The target was the head-to-tail stopper from Rothia, or possibly one domain of it.

Target sequence: MSLIRKPRHTVTVVLRQEQDDGEGALDYVETGRIEVPCNVHPSSTTDVESFGVKPNDLYTVTAPPGIWPGDPLSLIVWEGDIYTQRGRLLKSRMGRATQHDKVYMERGNGTGL

Starting minibinder sequence: SKVIEEIREQQKKDFPNYKDSALKIVRDYYDSDELINEIDNLMDMYDVNDILIQMAKGEGHSSFHERWFEELLDMIEELIEEFEQ

Co-folded model of the target and the binder:
Amino acid sequence: MSLIRKPRHTVTVVLRQEQDDGEGALDYVETGRIEVPCNVHPSSTTDVESFGVKPNDLYTVTAPPGIWPGDPLSLIVWEGDIYTQRGRLLKSRMGRATQHDKVYMERGNGTGL
Amino acid sequence: SKVIEEIREQQKKDFPNYKDSALKIVRDYYDSDELINEIDNLMDMYDVNDILIQMAKGEGHSSFHERWFEELLDMIEELIEEFEQ
């Protein structure tokens, strides 16, 4: 059994779309909520520096391959806090036992929640 | 288990090289290249040495880092249990 197939955490991914009605401001409309089994863990020093965020504000989320539904417009709710997905989903398919999907999430109050 | 308690104790002693110290301890209990490689890959995936150095320097969320470390030990124990049967 792969450790990635036995996640210890659950997050709620809040899917959103941009809605531009021509009035000059972009709105985000929630299109769905999906609970995703995953592991949430601290981000490396290199990753924190790359995103230019504070160490306390960036987490890494590792999920089984193929199940992460979010994109950079998505919000992520974990243990009562709201996060924004930073960057694209990163896919690791190098090893059979360690295949996973990875995203970074930054603590912050998303306007759509 | 005794092996988990020994690798937990290493966290207090060897932050910069914790992964290597922990793998050496596991190898003393289990002579299996496959198990060692799986634990090595797990520790690499979670950046264990870097995160423990963050803990030692007081960077980040200290209580979350402690929780994460216990979850990591649980994952290692599950790998060992799966290897045993």

All structures and binding outcomes here were computed, not measured.

The first variant was Asp50→Thr + Arg67→Met + Glu71→Gly, and computed binding went down sharply. In the starting template, binder Asp50 had hydrogen-bonded to target Thr45, Arg67 had formed a salt bridge with target Glu79, and Glu71 had hydrogen-bonded to target His9. With all three charges removed, the binder could not be placed reliably, so the loss could not be traced to one edit.

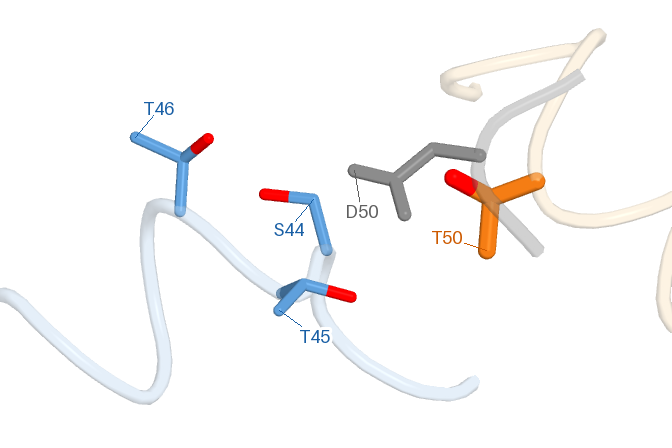
Asp50→Thr is shown with the old side chain gray, the new one orange, and target Ser44, Thr45 and Thr46 blue. Dashes in these pictures mark polar contacts in a single prediction; the text follows the consensus of the predictions, so the two can differ.

With Tyr46→Phe + Asp50→Ala + Asp74→Arg, computed binding went down. Lacking a hydroxyl, Phe46 lost the hydrogen bond to target Asn39, while Ala50 lost those to target Thr45. Arg74 brought a positive charge close to target Arg8, probably causing repulsion. The binder also shifted, and its Gln54 lost hydrogen bonds to target Ser43 and Thr45.

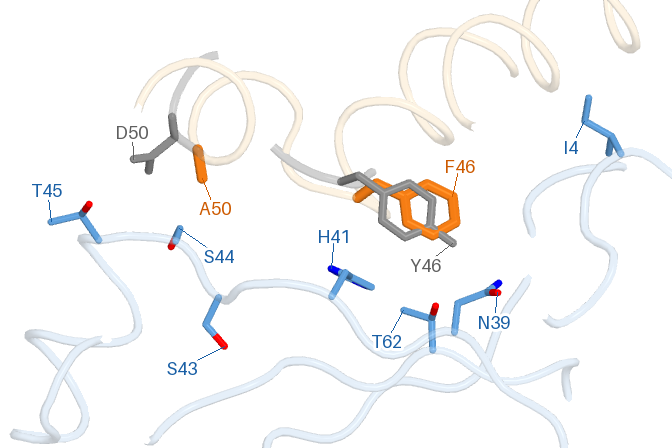
Tyr46→Phe + Asp50→Ala appear with target residues including Asn39, His41, Ser44 and Thr45.

Asp50→Asn + Glu78→Tyr sent computed binding far down. The edits neutralized two acids, one facing target Thr45 and the other paired with target Arg8. Either charge might have mattered, but no dependable model of the complex emerged to say which.

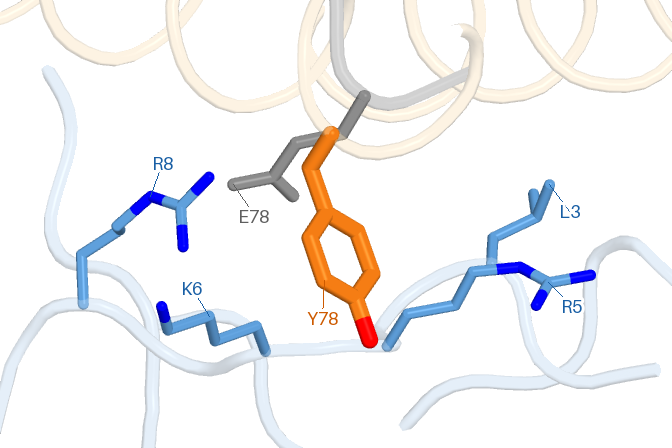
Glu78→Tyr is drawn beside target Leu3, Arg5, Lys6 and Arg8.

Next came Phe15→Pro + Asp31→Ser, and computed binding went up. Neither loop position touched the target consistently, before or after, so the effect was presumably indirect, perhaps through loop shape. Elsewhere, binder Glu34 gained a salt bridge to target Arg96 and binder Glu38 a hydrogen bond to its backbone, although some other contacts were lost. This variant became the template.

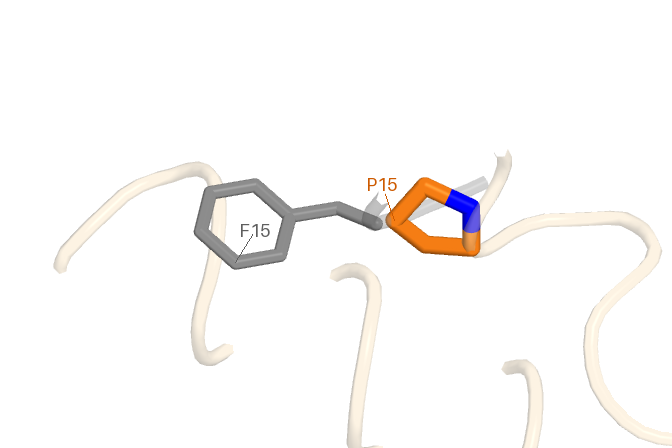
Phe15→Pro is shown with no target residue near enough to draw.

After Arg67→Val + Glu78→Asp, both in the binder's fifth helix, computed binding went down. The shorter Asp78 kept the salt bridges to target Lys6 and Arg8, whereas Val67 lost the one to target Glu79. That made position 67 the likelier cause, though it was not tested alone.

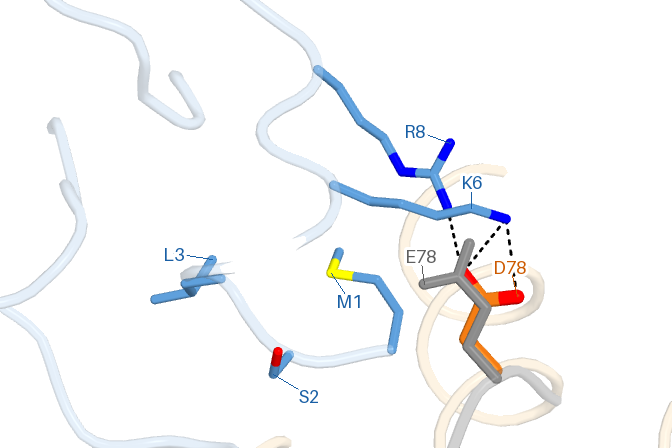
Glu78→Asp appears with target residues including Lys6 and Arg8.

Asn41→Val + Glu71→His lowered computed binding. Val41 still rested against target Thr98 but lost the hydrogen bond to it. His71 hydrogen-bonded to target Arg8 instead of His9, and no longer offered that basic patch a negative charge. The bridge from binder Arg67 to target Glu79 also disappeared.

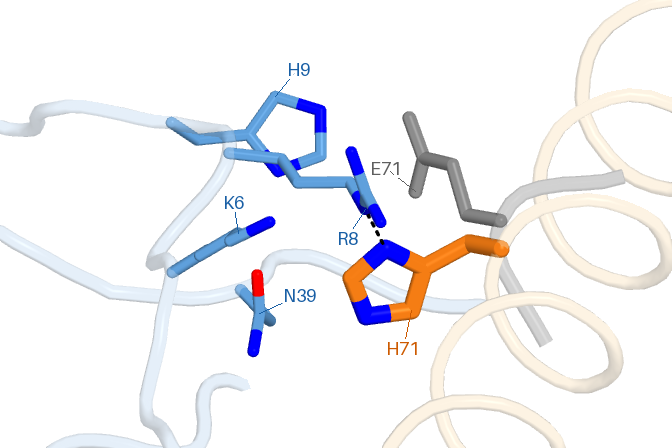
Glu71→His is shown near target Lys6, Arg8, His9 and Asn39.

Phe64→Ile + Arg67→Ile left computed binding about level, and the template was kept. Binder Phe64 had nestled among target Val40, His41, Pro42, Tyr59 and Trp78, of which the smaller isoleucine reached only Pro42. Ile67 lost the bridge to target Glu79. New contacts, including binder Trp68 against target His9 and Asn39, may have compensated, so neither the ring nor the bridge seemed indispensable.

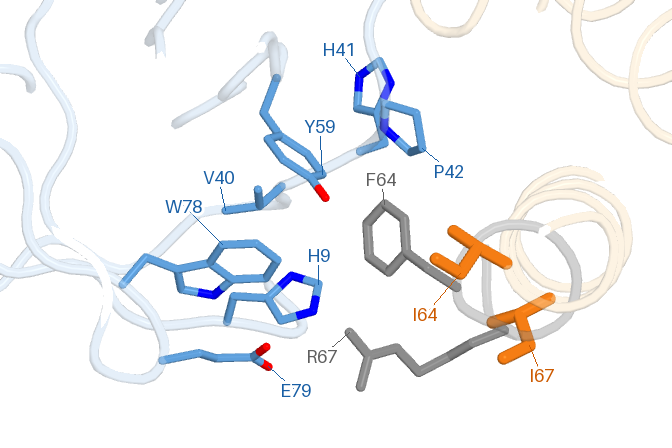
Phe64→Ile + Arg67→Ile are drawn with target residues including Pro42, Tyr59, Trp78 and Glu79.

For Asp74→Glu + Phe83→Glu, computed binding fell. The longer Glu74 made a salt bridge with target Arg8, which aspartate had only grazed. However, Glu83 gave up the phenylalanine's packing against target Arg96 and Ala97, and binder Glu38 lost contacts with target Ala97 and Thr98. These losses apparently outweighed the new bridge.

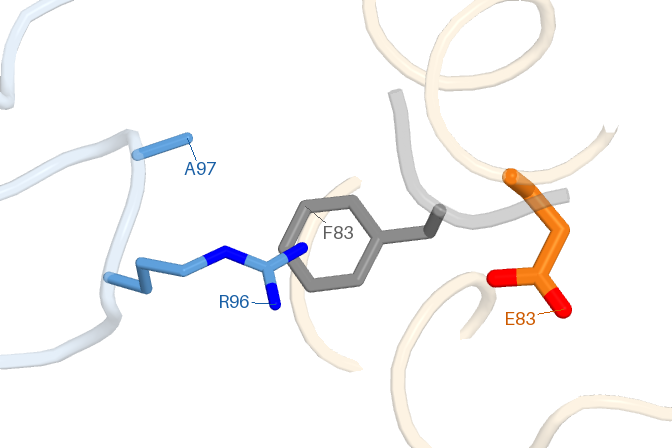
Phe83→Glu appears beside target Arg96 and Ala97.

Glu38→Tyr + Asp74→Glu raised computed binding. In the binder's third helix, Glu38 had hydrogen-bonded to the target loop from Arg96 to Thr98. Tyr38 instead lay against target Met1, Leu3 and Ala97 and hydrogen-bonded to the Met1 backbone, a setting suited to a nonpolar ring with a polar tip. Glu74 again bridged to target Arg8. Since the previous variant shared that edit, the difference probably lay in gaining Tyr38, keeping Phe83, or both. The two edits entered the template.

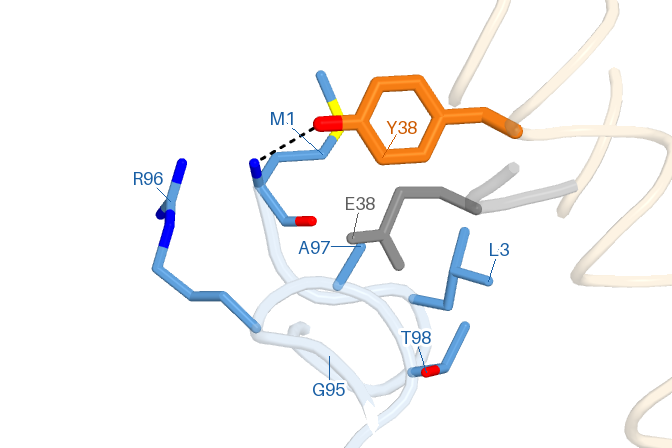
Glu38→Tyr is shown among target Met1, Leu3 and Gly95 through Thr98.

With Arg67→Leu + Leu79→Met, computed binding dropped steeply. Leu67 could not pair with target Glu79, and Met79 kept contact with target Leu3 but not Met1. Binder Tyr38 and Phe83 also came away from target Leu3 and Met1, respectively, suggesting that the nonpolar cluster around the target's N-terminus had loosened.

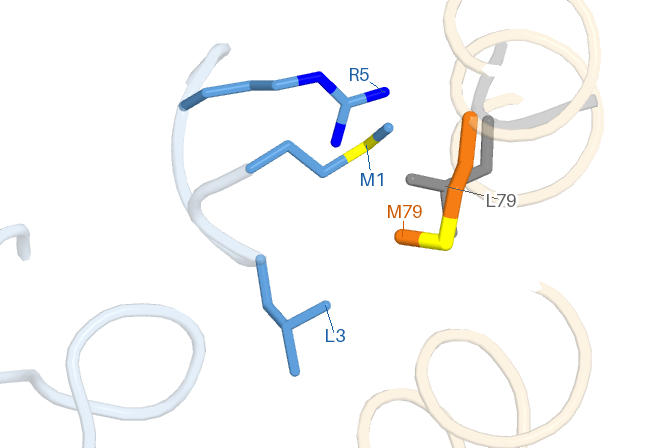
Leu79→Met is drawn with target Met1, Leu3 and Arg5.

Tyr38→Asp + Phe64→Lys brought a large fall in computed binding. Asp38 retained none of the tyrosine's contacts. Lys64 still touched target Tyr59 and Trp78 but lost Val40, His41 and Pro42. Both edits put charges where rings had met largely nonpolar surfaces, which was probably costly because charged groups resist losing their surrounding water.

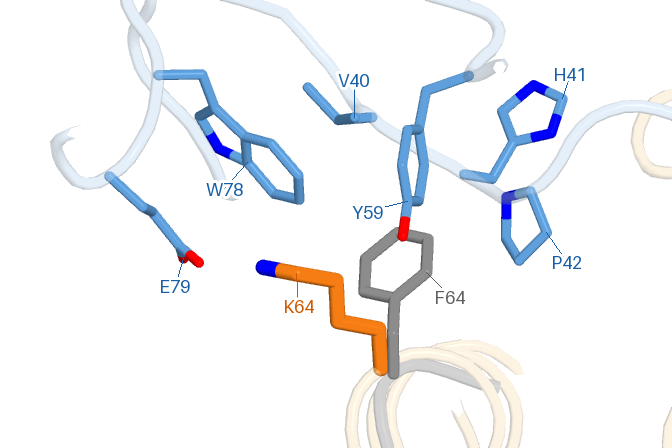
Phe64→Lys appears with target Val40, His41, Pro42, Tyr59, Trp78 and Glu79.

The variant Asp50→Pro + Gly60→Ser + Arg67→Glu took computed binding far down. Its position on the target was uncertain, leaving only chemical arguments. Proline could not reproduce the aspartate's hydrogen bonds to target Thr45, and Glu67 might have repelled target Glu79. Binder Gly60, in a loop, had only brushed target Pro55 and Asn56.

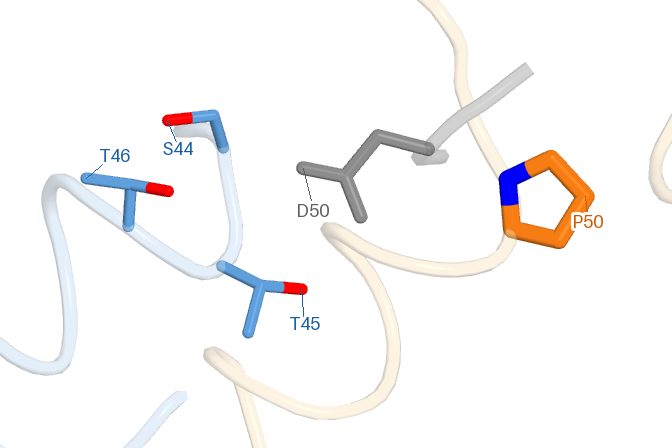
Asp50→Pro is overlaid on the template's pose, near target Ser44, Thr45 and Thr46.

Following Asn41→His + Trp68→Gln, computed binding plunged. Binder Asn41 had leaned on target Thr98, and Trp68 had covered target His41 and Pro42. Losing that broad aromatic surface was a plausible cause, but without a trustworthy bound structure, the histidine could not be ruled out.

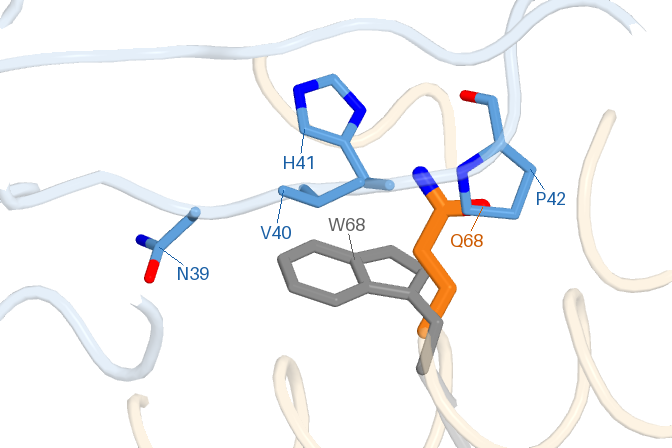
Trp68→Gln is superimposed on the template's pose, beside target Asn39 through Pro42.

Then came Ile7→Leu + His65→Gln + Glu84→Gln, and computed binding went up. Binder positions 7 and 84 had no lasting target contact in either form, and Gln65 only skimmed target Pro42, where histidine had packed. Binder Asp47 even moved near the like-charged target Asp47. The contacts did not explain the gain, but all three edits were carried into the template.

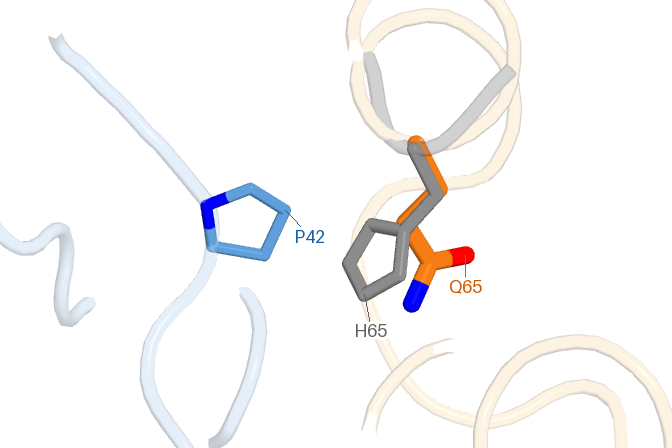
His65→Gln is shown next to target Pro42.

Asn41→Val + Glu71→Tyr drove computed binding down sharply. Val41 touched target Leu3 as well as Thr98, while Tyr71 lay against target His9 without the former hydrogen bond or the contact with target Arg8. Binder Tyr38 also lost its hydrogen bond to target Met1. As with the earlier histidine at 71, the accompanying valine left the cause ambiguous.

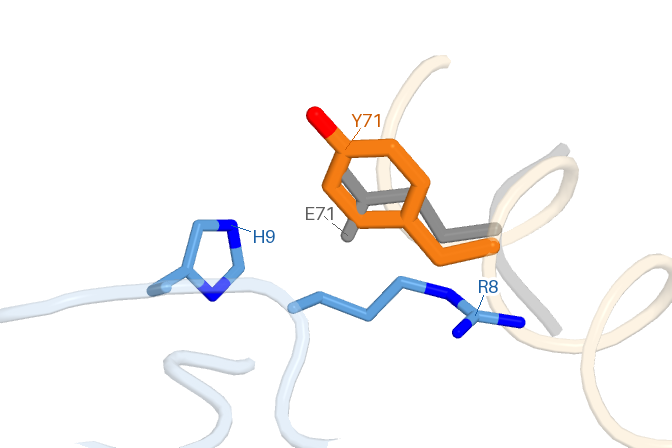
Glu71→Tyr is drawn beside target Arg8 and His9.

With Arg67→Lys + Glu82→Leu, computed binding went down. Lys67 kept the positive charge but not the bridge to target Glu79, perhaps for lack of reach. Leu82 touched target Met1 and Arg5 but gave up the glutamate's salt bridges to target Arg5 and Lys6.

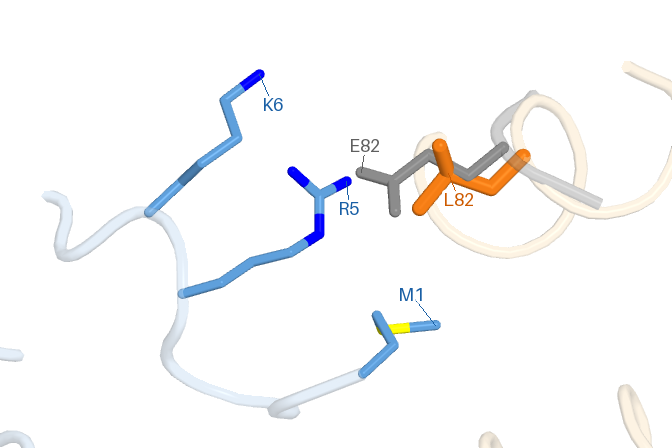
Glu82→Leu appears with target Met1, Arg5 and Lys6.

Met45→Ser + Glu71→Lys + Glu82→Asp cut computed binding heavily, and no reliable complex was predicted. Serine was probably too small to replace methionine against target Leu3, Thr98 and His100. Lys71 reversed a charge beside target Arg8, and Asp82 shortened the acid that had reached target Arg5 and Lys6. Any of these could have contributed.

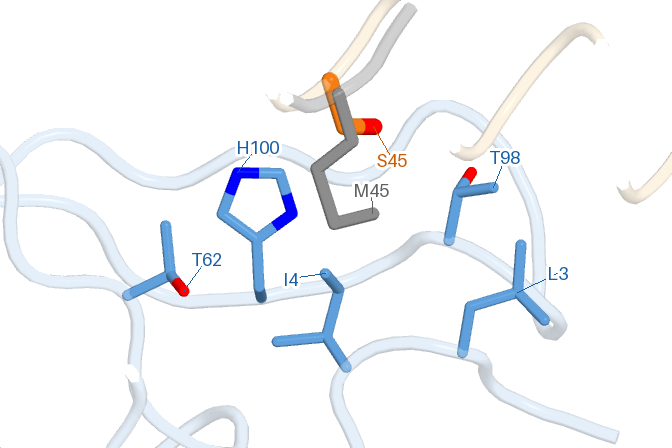
Met45→Ser is shown among target Leu3, Ile4, Thr62, Thr98 and His100.

The best design overall therefore carried Ile7→Leu + Phe15→Pro + Asp31→Ser + Glu38→Tyr + His65→Gln + Asp74→Glu + Glu84→Gln. Its computed binding was far above that of the start, and its interface was predicted with confidence.

Final sequence: SKVIEELREQQKKDPPNYKDSALKIVRDYYSSDELINYIDNLMDMYDVNDILIQMAKGEGHSSFQERWFEELLEMIEELIEEFQQ

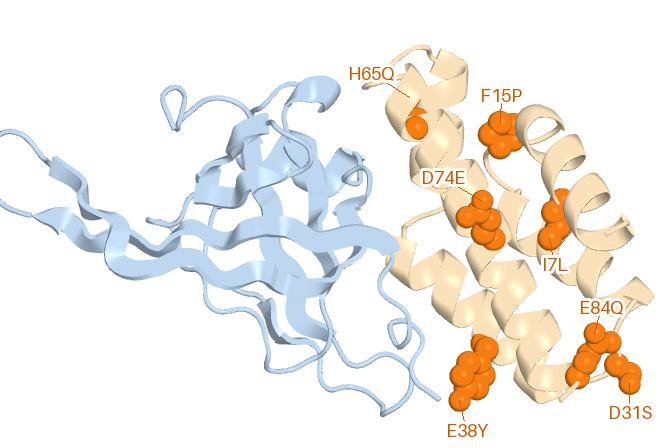
The whole final complex is shown with the target pale blue, the binder pale orange, and side chains that differ from the start as orange spheres.

Taken together, the predictions favored a binder that covered target Met1 and Leu3 with large, mostly nonpolar side chains: Tyr38, Leu42, Met45, Leu79 and Phe83. Alongside these, they favored acids at binder positions 71, 74, 78 and 82, facing target Arg5, Lys6, Arg8 and His9, with glutamate giving the extra reach at 74.

Around target His41 and Pro42, the favored design used aromatic Tyr46, Phe64 and Trp68, although isoleucine at 64 was tolerated in one combination. Binder Asp50 and Gln54 supplied hydrogen bonds to target Thr45, binder Asn41 met target Thr98, and at binder position 67 only arginine was seen to bridge to target Glu79.

Every variant that replaced binder Asn41, Asp50 or Glu71 lowered computed binding, though always alongside other edits. The predictions thus favored keeping those residues, and avoiding positive charge near target Arg8, charged replacements for the rings at binder positions 38, 64 and 83, and smaller polar side chains at 45 and 68.